Reshaping a minibinder against a GNAT acetyltransferase

The target is a GNAT family acetyltransferase from Streptomycetaceae: MTRVVVERWQVLRTVRLRALADSPGAFGATWQGEQRQPEAFWRARAEQGCWFLAHDGGGHPVGVVAAVAAPSGEPAERQLDAMWVEPRWRGRGVGEALAGAVLAWAAEQGADRVSLTVVDGNDAARGLYLRLGFRPTGEREPRPRDPGRWRERMRVGLAGPGSGLAGARGR

The starting binder has 66 residues: RFKVFDNLSEEFFKKADEFMKKFEKIGKSDKSDEEKEKEFDELDKEFLEAVEKYGALPYYLHMTLR

Predicted complex (target, then binder):
């Protein structure tokens, strides 16, 4: 598991474009749209959050995830986004490891919770997040490019330094 | 509206809302997937132009990350 520094924006671009090709239809983001973007865009994307890569035994990226500021703007909350695992590597603990890196990073930042959204019908992802202690919040969002499909927000509480949440693991 | 972007102008958010409605209208249409993809791509180019005009790249990156 490695963090992507901004100087390695090309690695991020490569992995992100693979994710978009594998899973087309994300809001506002298509392979075509992101493929044409310049270096400055990719440096900004690398800087928007903390990105983690998983690699195979040959050093090839097989998974990615981002930890970003939450839409709420609350410093105590971080958001897990852009989770993708190469199809051949799914069901082998890679997603759990990537999400674990986000949770550890968020705790280091002093956050007391991490949130994410999962598209309705993505039972594999939902199951992974439930196993890690995420629970539905009851909040749901439409997907503008696919308005018949919704996203469910999920959240987990963290044990942070000096927090009053010591007994609330996995919420 | 996302509070993390409270530094952006009301005019930008008004335009962003208009673009989101246009994206939704394309998605709900009876057009073929191919025609929808072409229209989404053209609309996204227009949206990015507005984003650049208002210095709103962080908003665009956040909205397209998901």
């Amino acid at each position: 598991m490695t963090r992507v520094v901004v100087e390695r924006w090309q690695v991020l671009r490569t992995v992100r474009l693979r994710a978009l090709a594998d899973s087309p239809g994300a809001f506002g983001a298509t392979w075509q749209g992101e493929q044409r973007q310049p270096e400055a865009f990719w440096r900004a994307r690398a800087e928007q959050g903390c990105w983690f890569l998983a690699h195979d035994g040959g050093g090839h990226p097989v998974g990615v995830v981002a930890a970003v500021a939450a839409p709420s703007g609350e410093p105590a909350e971080r958001q897990l986004d852009a989770m993708w695992v190469e199809p051949r590597w799914r069901g082998r603990g890679v997603g759990e490891a990537l999400a674990g890196a986000v949770l550890a990073w968020a705790a280091e930042q002093g956050a007391d919770r991490v949130s994410l959204t999962v598209v309705d019908g993505n039972d594999a992802a939902r199951g992974l997040y439930l196993r890690l202690g995420f629970r539905p919040t009851g909040e749901r969002e439409p997907r503008p490019r696919d308005p018949g499909r919704w996203r469910e927000r999920m959240r987990v509480g963290l044990a942070g330094p000096g927090s009053g949440l010591a007994g609330a693991r996995g919420r | 509206r996302f509070k993390v972007f409270d530094n952006l102008s009301e005019e930008f958010f008004k335009k962003a809302d208009e673009f989101m409605k246009k994206f939704e209208k394309i998605g709900k249409s009876d057009k073929s997937d191919e025609e929808k993809e072409k229209e989404f791509d053209e609309l996204d180019k227009e949206f990015l132009e507005a984003v650049e005009k208002y210095g709103a790249l962080p908003y665009y990156l956040h909205m397209t990350l998901r």

The site combines a helical face on the target (Arg36, Phe41, Ala44, Arg45), a patch of strands (Trp51, Val68, Asp81) and loops around Gly28, Pro71 and Pro142 to Pro147. The binder meets it with three helices and both ends of its chain. All structures and binding effects here are computed predictions, and none is an experimental finding.

Each mutant is compared with the parent sequence, meaning the best design so far. Substitutions are always in the binder, and the residues they contact belong to the target.

1. F2A/L57Y/L61V/T64V. The binder's Phe2 rests on target Pro71, Leu57 and Leu61 cover target Phe41, and Thr64 hydrogen-bonds to target Arg16 and Arg45. The mutant ranks far lower and cannot be placed reliably. Smaller side chains at 2 and 61 and the missing hydroxyl at 64 could all contribute.

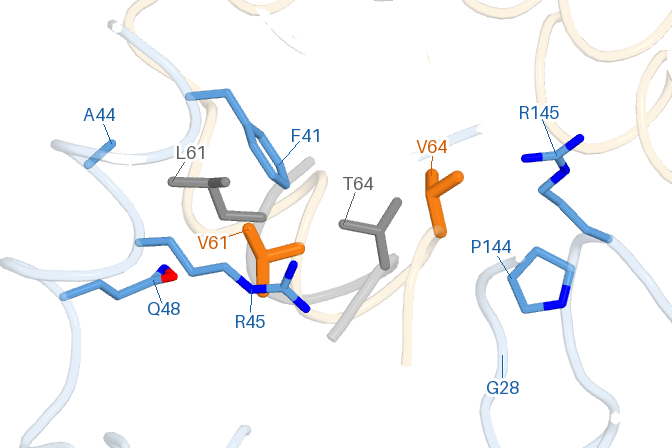
L61V and T64V near target Phe41, Ala44 and Arg45, with old side chains gray, new ones orange and target residues blue. The close-ups each come from a single predicted structure, whose polar contacts are dashed; the text follows the consensus of the predictions, so the two can differ.

2. F23Y/T64S. Binder Phe23 grazes target Pro144 and Arg145, while Thr64 lies against target Gly28 and Ala29. The pair is predicted to be neutral, so the parent stays. Tyr23 makes fuller contact, and Ser64 gives up its packing but keeps both hydrogen bonds, suggesting that threonine's methyl group is dispensable.

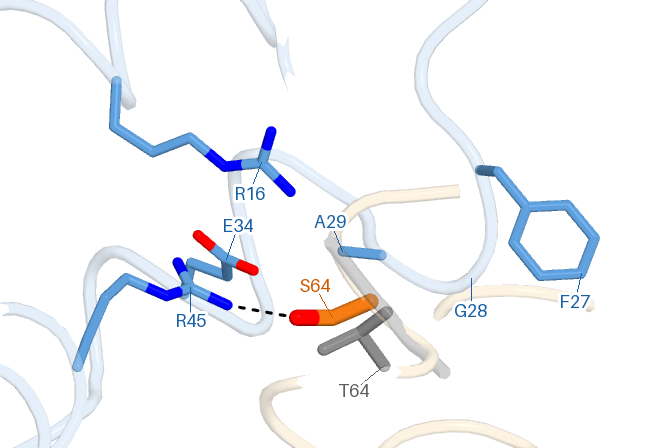
T64S beside target Arg16, Gly28, Ala29 and Arg45.

3. L61W/M63F. Binder Leu61 sits among target Phe41, Ala44 and Arg45, and Met63 only brushes target Phe27. The prediction is strongly deleterious, with no dependable binding geometry. Two aromatic side chains may be more than this face of the third helix can accommodate.

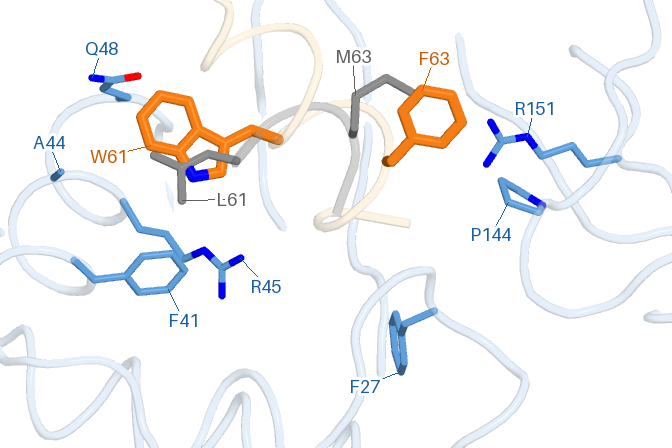
L61W and M63F with target Phe27, Phe41, Ala44 and Arg45.

4. V4I/E24F. Binder Val4 touches target Pro71 and Gly73, and Glu24, in the first helix, touches target Pro147. This mutant ranks higher and becomes the parent sequence. Ile4 additionally reaches Ala70, while Phe24 spreads across Pro142, Arg143, Pro144 and Pro147. Proline rings offer nonpolar surface that probably suits phenylalanine better than glutamate, though either substitution could be responsible.

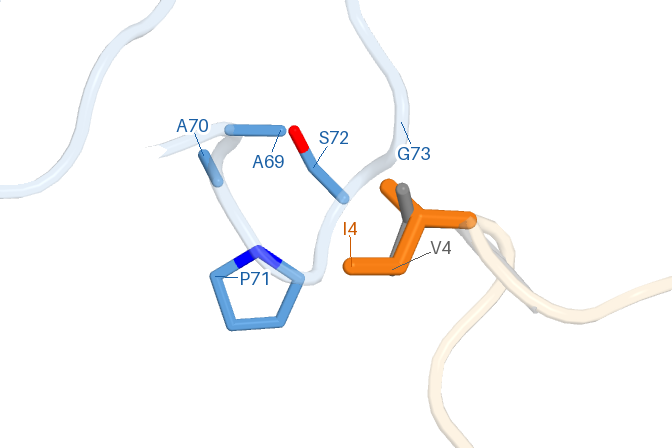
V4I against the target loop from Ala69 to Gly73.

5. F13H/K28R. The binder's Phe13 has no lasting target contact, and its Lys28 leans on target Pro147. The pair is predicted to be beneficial and is carried forward. His13 still makes no lasting contact and Arg28 meets the same proline, so the contacts offer little explanation.

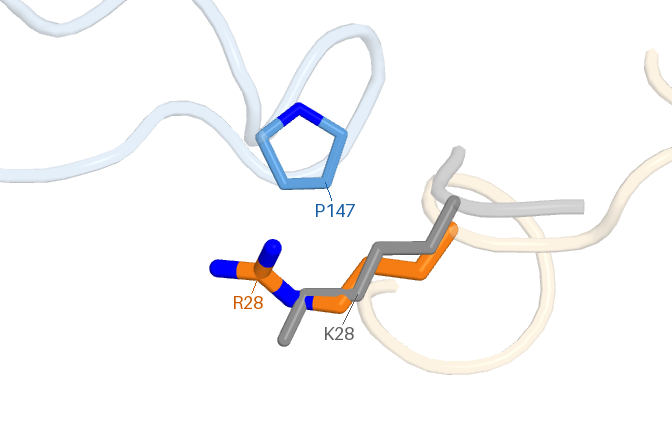
K28R next to target Pro147.

6. F2Y/E37D. Binder Phe2 covers target Pro71, and Glu37, in the second helix, skims target Thr30 and Arg145. The ranking hardly moves, and neither substitution is kept. Tyr2 retains the proline contact and Asp37 forms a salt bridge with Arg145, but small losses elsewhere along the Pro71 loop may offset it.

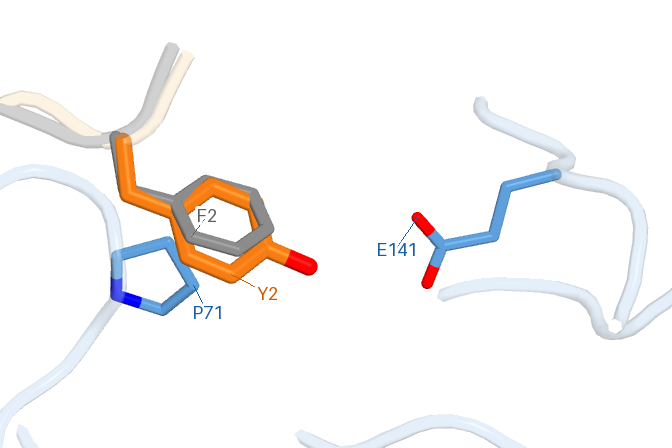
F2Y with target Pro71 and Glu141.

7. K3Q/F24Y/L48Q/R66K. Binder Lys3 pairs backbones with target Pro71, Phe24 spans the Pro142 loop, Leu48 grazes target Gln37, and Arg66 forms a salt bridge with target Glu141. The mutant ranks much lower, and its placement is uncertain. Added polarity at 24 and 48 might disturb packing, but the cause cannot be singled out.

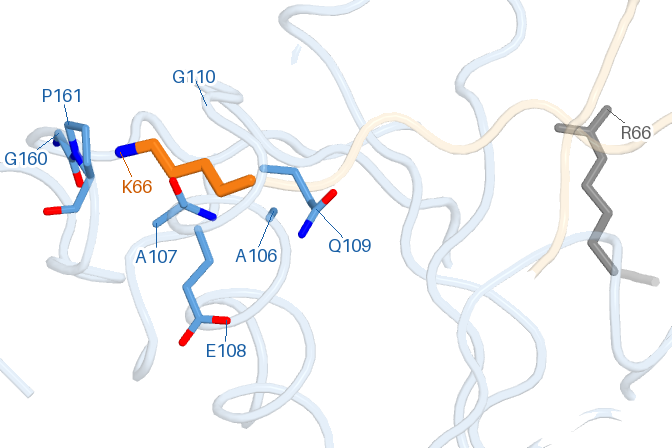
R66K, overlaid on the parent's pose, with target residues Ala106 to Gly110.

8. K3N/I4M/K45A/L48F. Binder Lys3 and Ile4 hold the target's Pro71 loop, Lys45 sits near the like-charged target Arg36, and Leu48 just reaches target Gln37. Together these are predicted to be neutral and are not adopted. Both backbone hydrogen bonds to Pro71 disappear, perhaps balanced by relief of the charge repulsion and by Phe48 settling against Gln37.

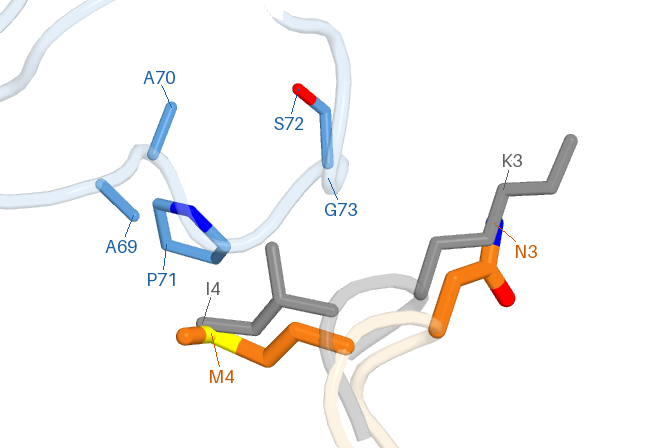
I4M and K3N along target Ala70, Pro71 and Ser72.

9. I4A/N7A/R28Y/T64S. Binder Ile4 lies along target Ala70, Pro71 and Gly73, Asn7 has no regular partner, Arg28 meets target Pro147, and Thr64 bonds to target Arg16 and Arg45. A steep drop in rank follows, with no credible complex. Since Ser64 is tolerated in mutant 2, the other substitutions are likelier causes, including the loss of bulk at position 4.

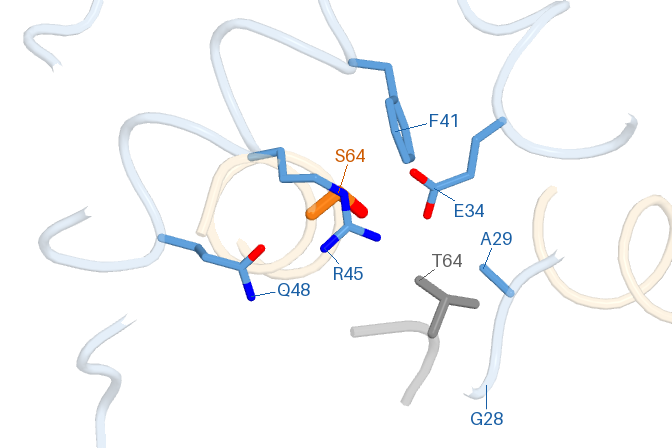
T64S, overlaid on the parent's pose, near target Gly28, Ala29 and Arg45.

10. K45R/L65F. Binder Lys45 adjoins target Arg36, and Leu65 nestles among target Trp51, Val68, Asp81 and Ala82. The pair is predicted to be highly deleterious. The binder's new Arg45 preserves the charge repulsion, while Phe65 trades Ala82 for Ala66 and loses a backbone hydrogen bond to Arg16. The rigid ring may fit this pocket less well than leucine.

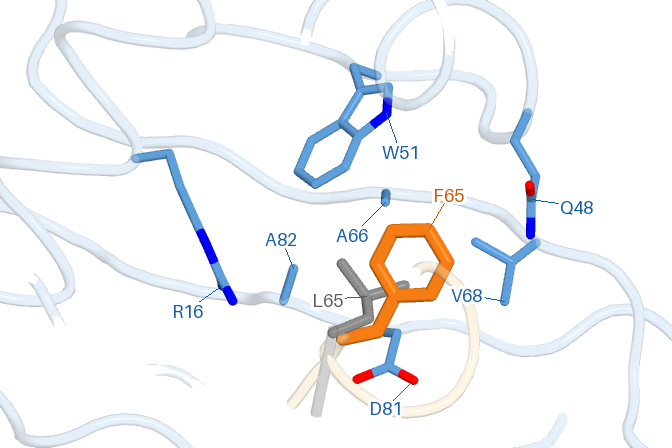
L65F among target Trp51, Val68, Asp81 and Ala82.

11. P58D/T64S. Binder Pro58 has no consistent target contact, and Thr64 bonds to target Arg16 and Arg45. The mutant ranks level with the parent, which is retained. Ser64 keeps both bonds and the Asp58 backbone gains one to target Gln48. The loss of binder Asp44's salt bridge with target Arg36 may cancel that gain.

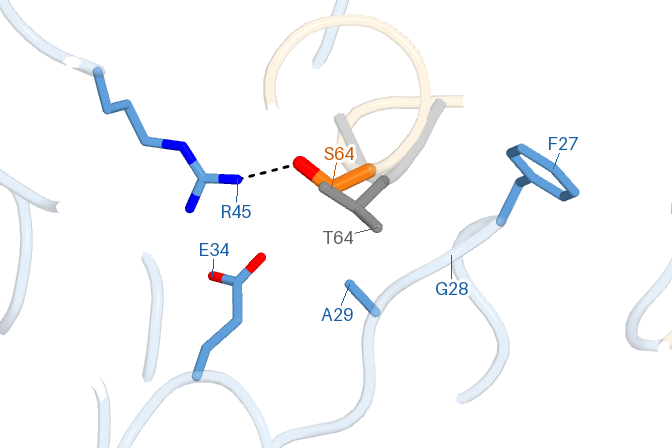
T64S with target Gly28, Ala29 and Arg45.

12. E37D/L61E. Binder Glu37 lightly touches target Thr30 and Arg145, while Leu61 contacts target Phe41, Ala44, Arg45 and Gln48. This one ranks far lower and finds no convincing position. Asp37 is tolerated in mutant 6, which points to Glu61: burying a carboxylate against a largely nonpolar patch is probably costly, even with an arginine nearby.

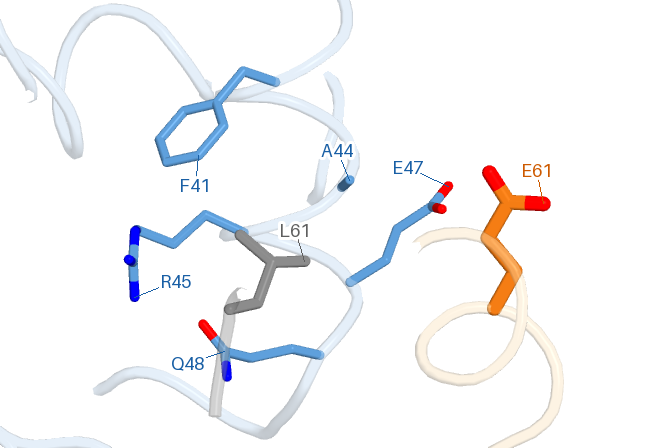
L61E, overlaid on the parent's pose, facing target Phe41, Ala44, Arg45 and Gln48.

13. F2V/K3Q/E37F/F40L. Binder Phe2 and Lys3 meet target Pro71, Glu37 skims target Thr30 and Arg145, and Phe40 lies against that arginine. The predicted effect is severely deleterious. Val2 and Gln3 still engage Pro71, but Phe37 and Leu40 have no stable partners, and binder Phe24 loses target Pro142 and Arg143. A looser hold on the Arg145 loop is a plausible reason.

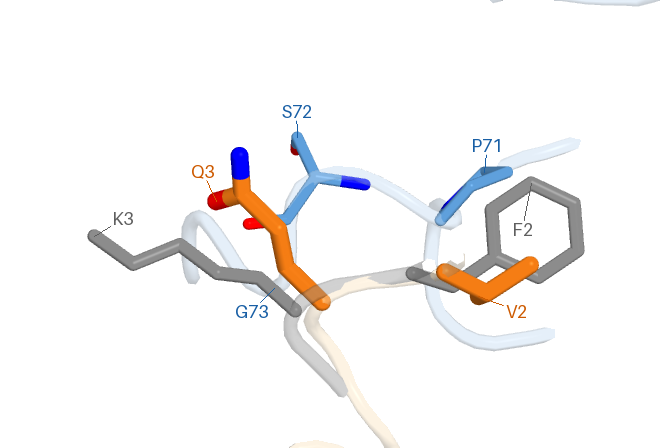
K3Q and F2V beside target Pro71, Ser72 and Gly73.

14. F23Y/P58D/H62Y/T64S. Binder Phe23 grazes target Pro144, Pro58 has no regular partner, His62 touches target Pro71, and Thr64 bonds to target Arg16 and Arg45. The mutant ranks higher, and all four substitutions enter the parent sequence. Tyr62 lies against target Val68 and Ala69 and hydrogen-bonds to the Ala69 backbone. The backbones of Asp58 and Tyr62 bond to target Gln48, Ser64 adds a backbone bond to target Gly28, and Tyr23 meets target Arg145. The other three substitutions appear in neutral mutants 2 and 11, making Tyr62 a likely contributor, though it may depend on them.

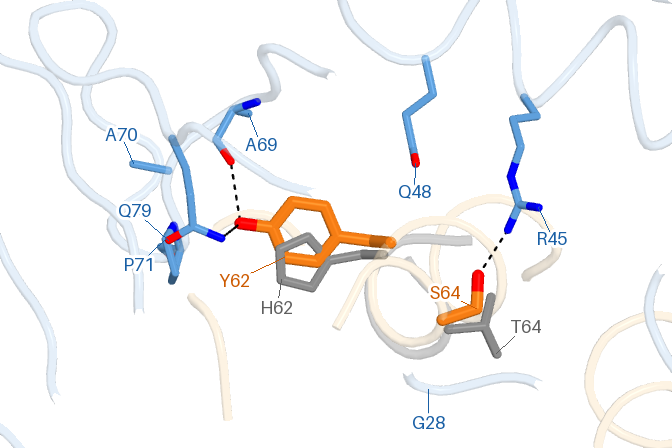
T64S and H62Y with target Gly28, Arg45, Gln48 and Ala69.

15. F2Y/N7H. Binder Phe2 rests on target Pro71, and Asn7 makes no persistent contact. With a neutral prediction, the parent stands. Tyr2 adds a hydrogen bond to target Glu141, while His7 finds no partner. The new bond may do little more than replace bonds to water.

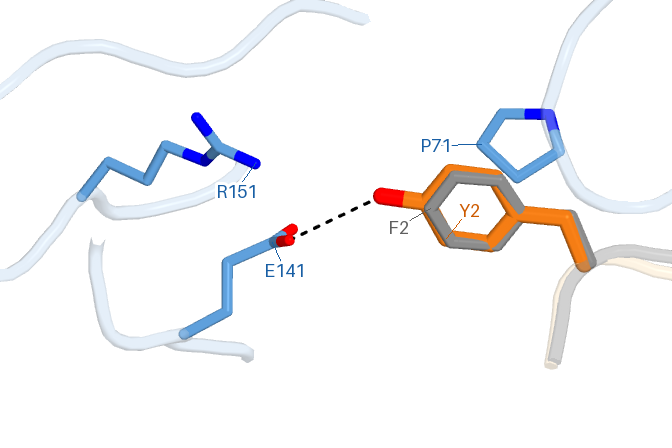
F2Y near target Pro71, Glu141 and Arg151.

16. D44R/S64R. Binder Asp44 now forms a salt bridge with target Arg145, and Ser64 bonds to target Arg16, Gly28 and Arg45. The mutant falls far below the parent in rank. The salt bridge is gone, and Arg64 keeps only the backbone bond to Arg16. Both substitutions bring positive charge to an arginine-rich surface, which probably repels them.

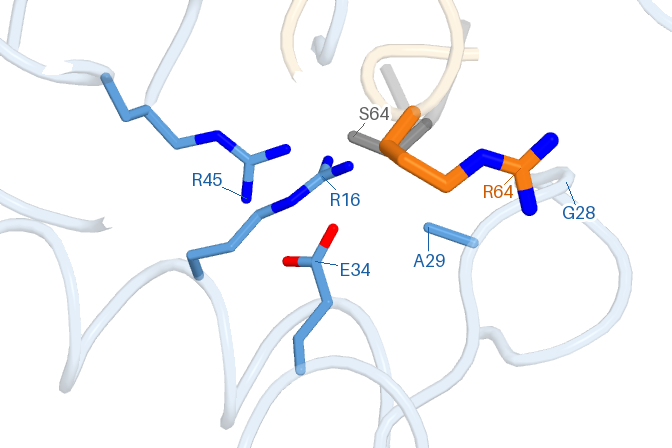
S64R among target Arg16, Gly28, Glu34 and Arg45.

17. L65Y/R66M. Binder Leu65 occupies the pocket by target Trp51, and Arg66 now forms a salt bridge with target Asp81. The pair is predicted to be deleterious. Tyr65 gains hydrogen bonds to target Arg45 and Gln48 but loses Val68, and Met66 cannot form the salt bridge. Binder Tyr62 also loses contacts, so the larger ring may be displacing its neighbor.

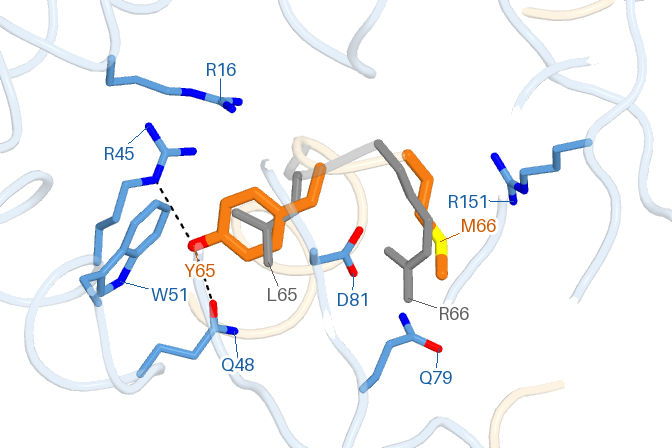
L65Y and R66M with target Arg45, Gln48, Trp51, Asp81 and Arg151.

18. I4M/E37L/Y60S/S64Y. Binder Ile4 holds target Pro71, Glu37 touches target Thr30, Tyr60 lies against target Phe41, and Ser64 bonds to target Arg16, Gly28 and Arg45. The mutant ranks much lower, with no trustworthy binding arrangement. Removing the ring at 60 and crowding position 64 are both reasonable suspects.

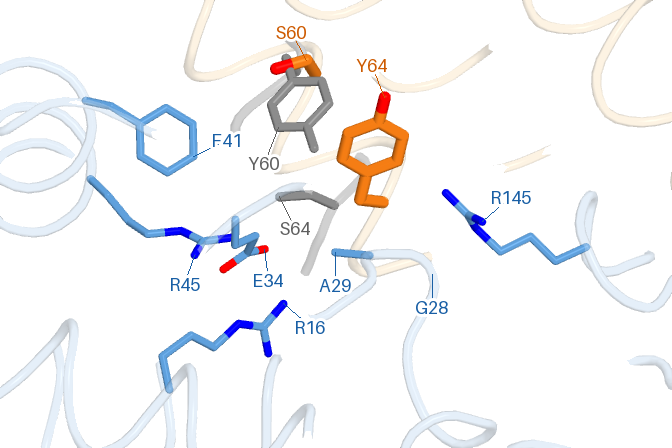
S64Y and Y60S near target Gly28, Phe41 and Arg45.

19. F24R/L61M. Binder Phe24 spans target Pro142, Arg143, Pro144 and Pro147, and Leu61 covers target Phe41, Ala44 and Arg45. This mutant ranks lower. Arg24 retains only Pro144 and Pro147, while Met61 keeps leucine's partners and adds target Gln48. Reduced coverage of the proline-rich loop may explain the decline, although Met61 could share in it.

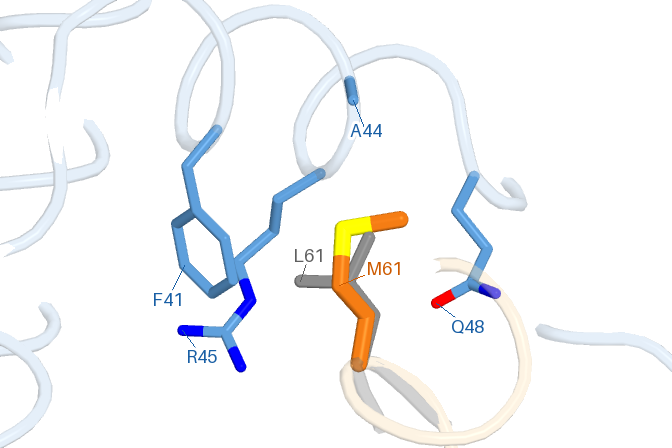
L61M against target Phe41, Ala44, Arg45 and Gln48.

The best design is mutant 14, which carries V4I/F13H/F23Y/E24F/K28R/P58D/H62Y/T64S. It ranks far higher than the starting binder, and its interface is predicted with confidence: RFKIFDNLSEEFHKKADEFMKKYFKIGRSDKSDEEKEKEFDELDKEFLEAVEKYGALDYYLYMSLR

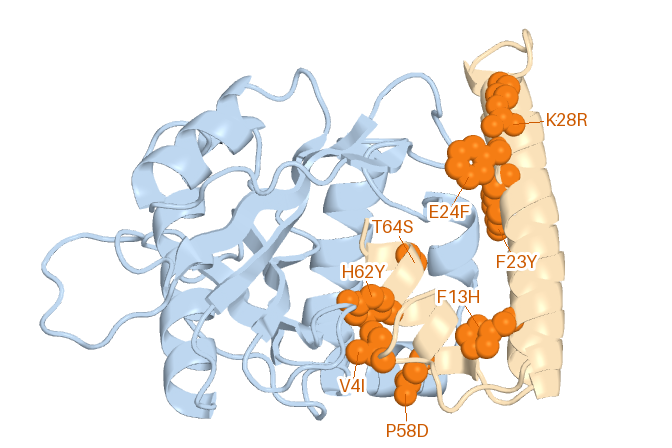
The final complex, with the target pale blue, the binder pale orange and side chains that differ from the start shown as orange spheres.

What does this target want? In the binder's third helix, the predictions favor Tyr60 and Leu61 over target Phe41, Tyr62 against target Val68 and Ala69, and Leu65 in the Trp51 pocket. Position 64 does best with a small hydroxyl side chain, serine or threonine, that can reach target Arg45. Just beyond the helix, Arg66 pairs with target Asp81.

On the target's Pro142 to Pro147 loop, the predictions favor aromatic binder residues at 23, 24 and 40, with phenylalanine at 24 giving broad coverage. An aromatic residue at 2 and isoleucine at 4 suit the target's Pro71 loop, while binder Asp41 and Asp44 complement target Arg36 and Arg145.

The predictions argue against charge or a large ring at binder position 61, bulk at 64, aromatics at 65, and arginine at 24 or 44. These substitutions were all tested alongside others, so their individual effects remain inferences. An extra hydrogen bond or salt bridge often leaves the ranking unchanged, and the favored designs add contacts while keeping the leucines at 61 and 65 in place.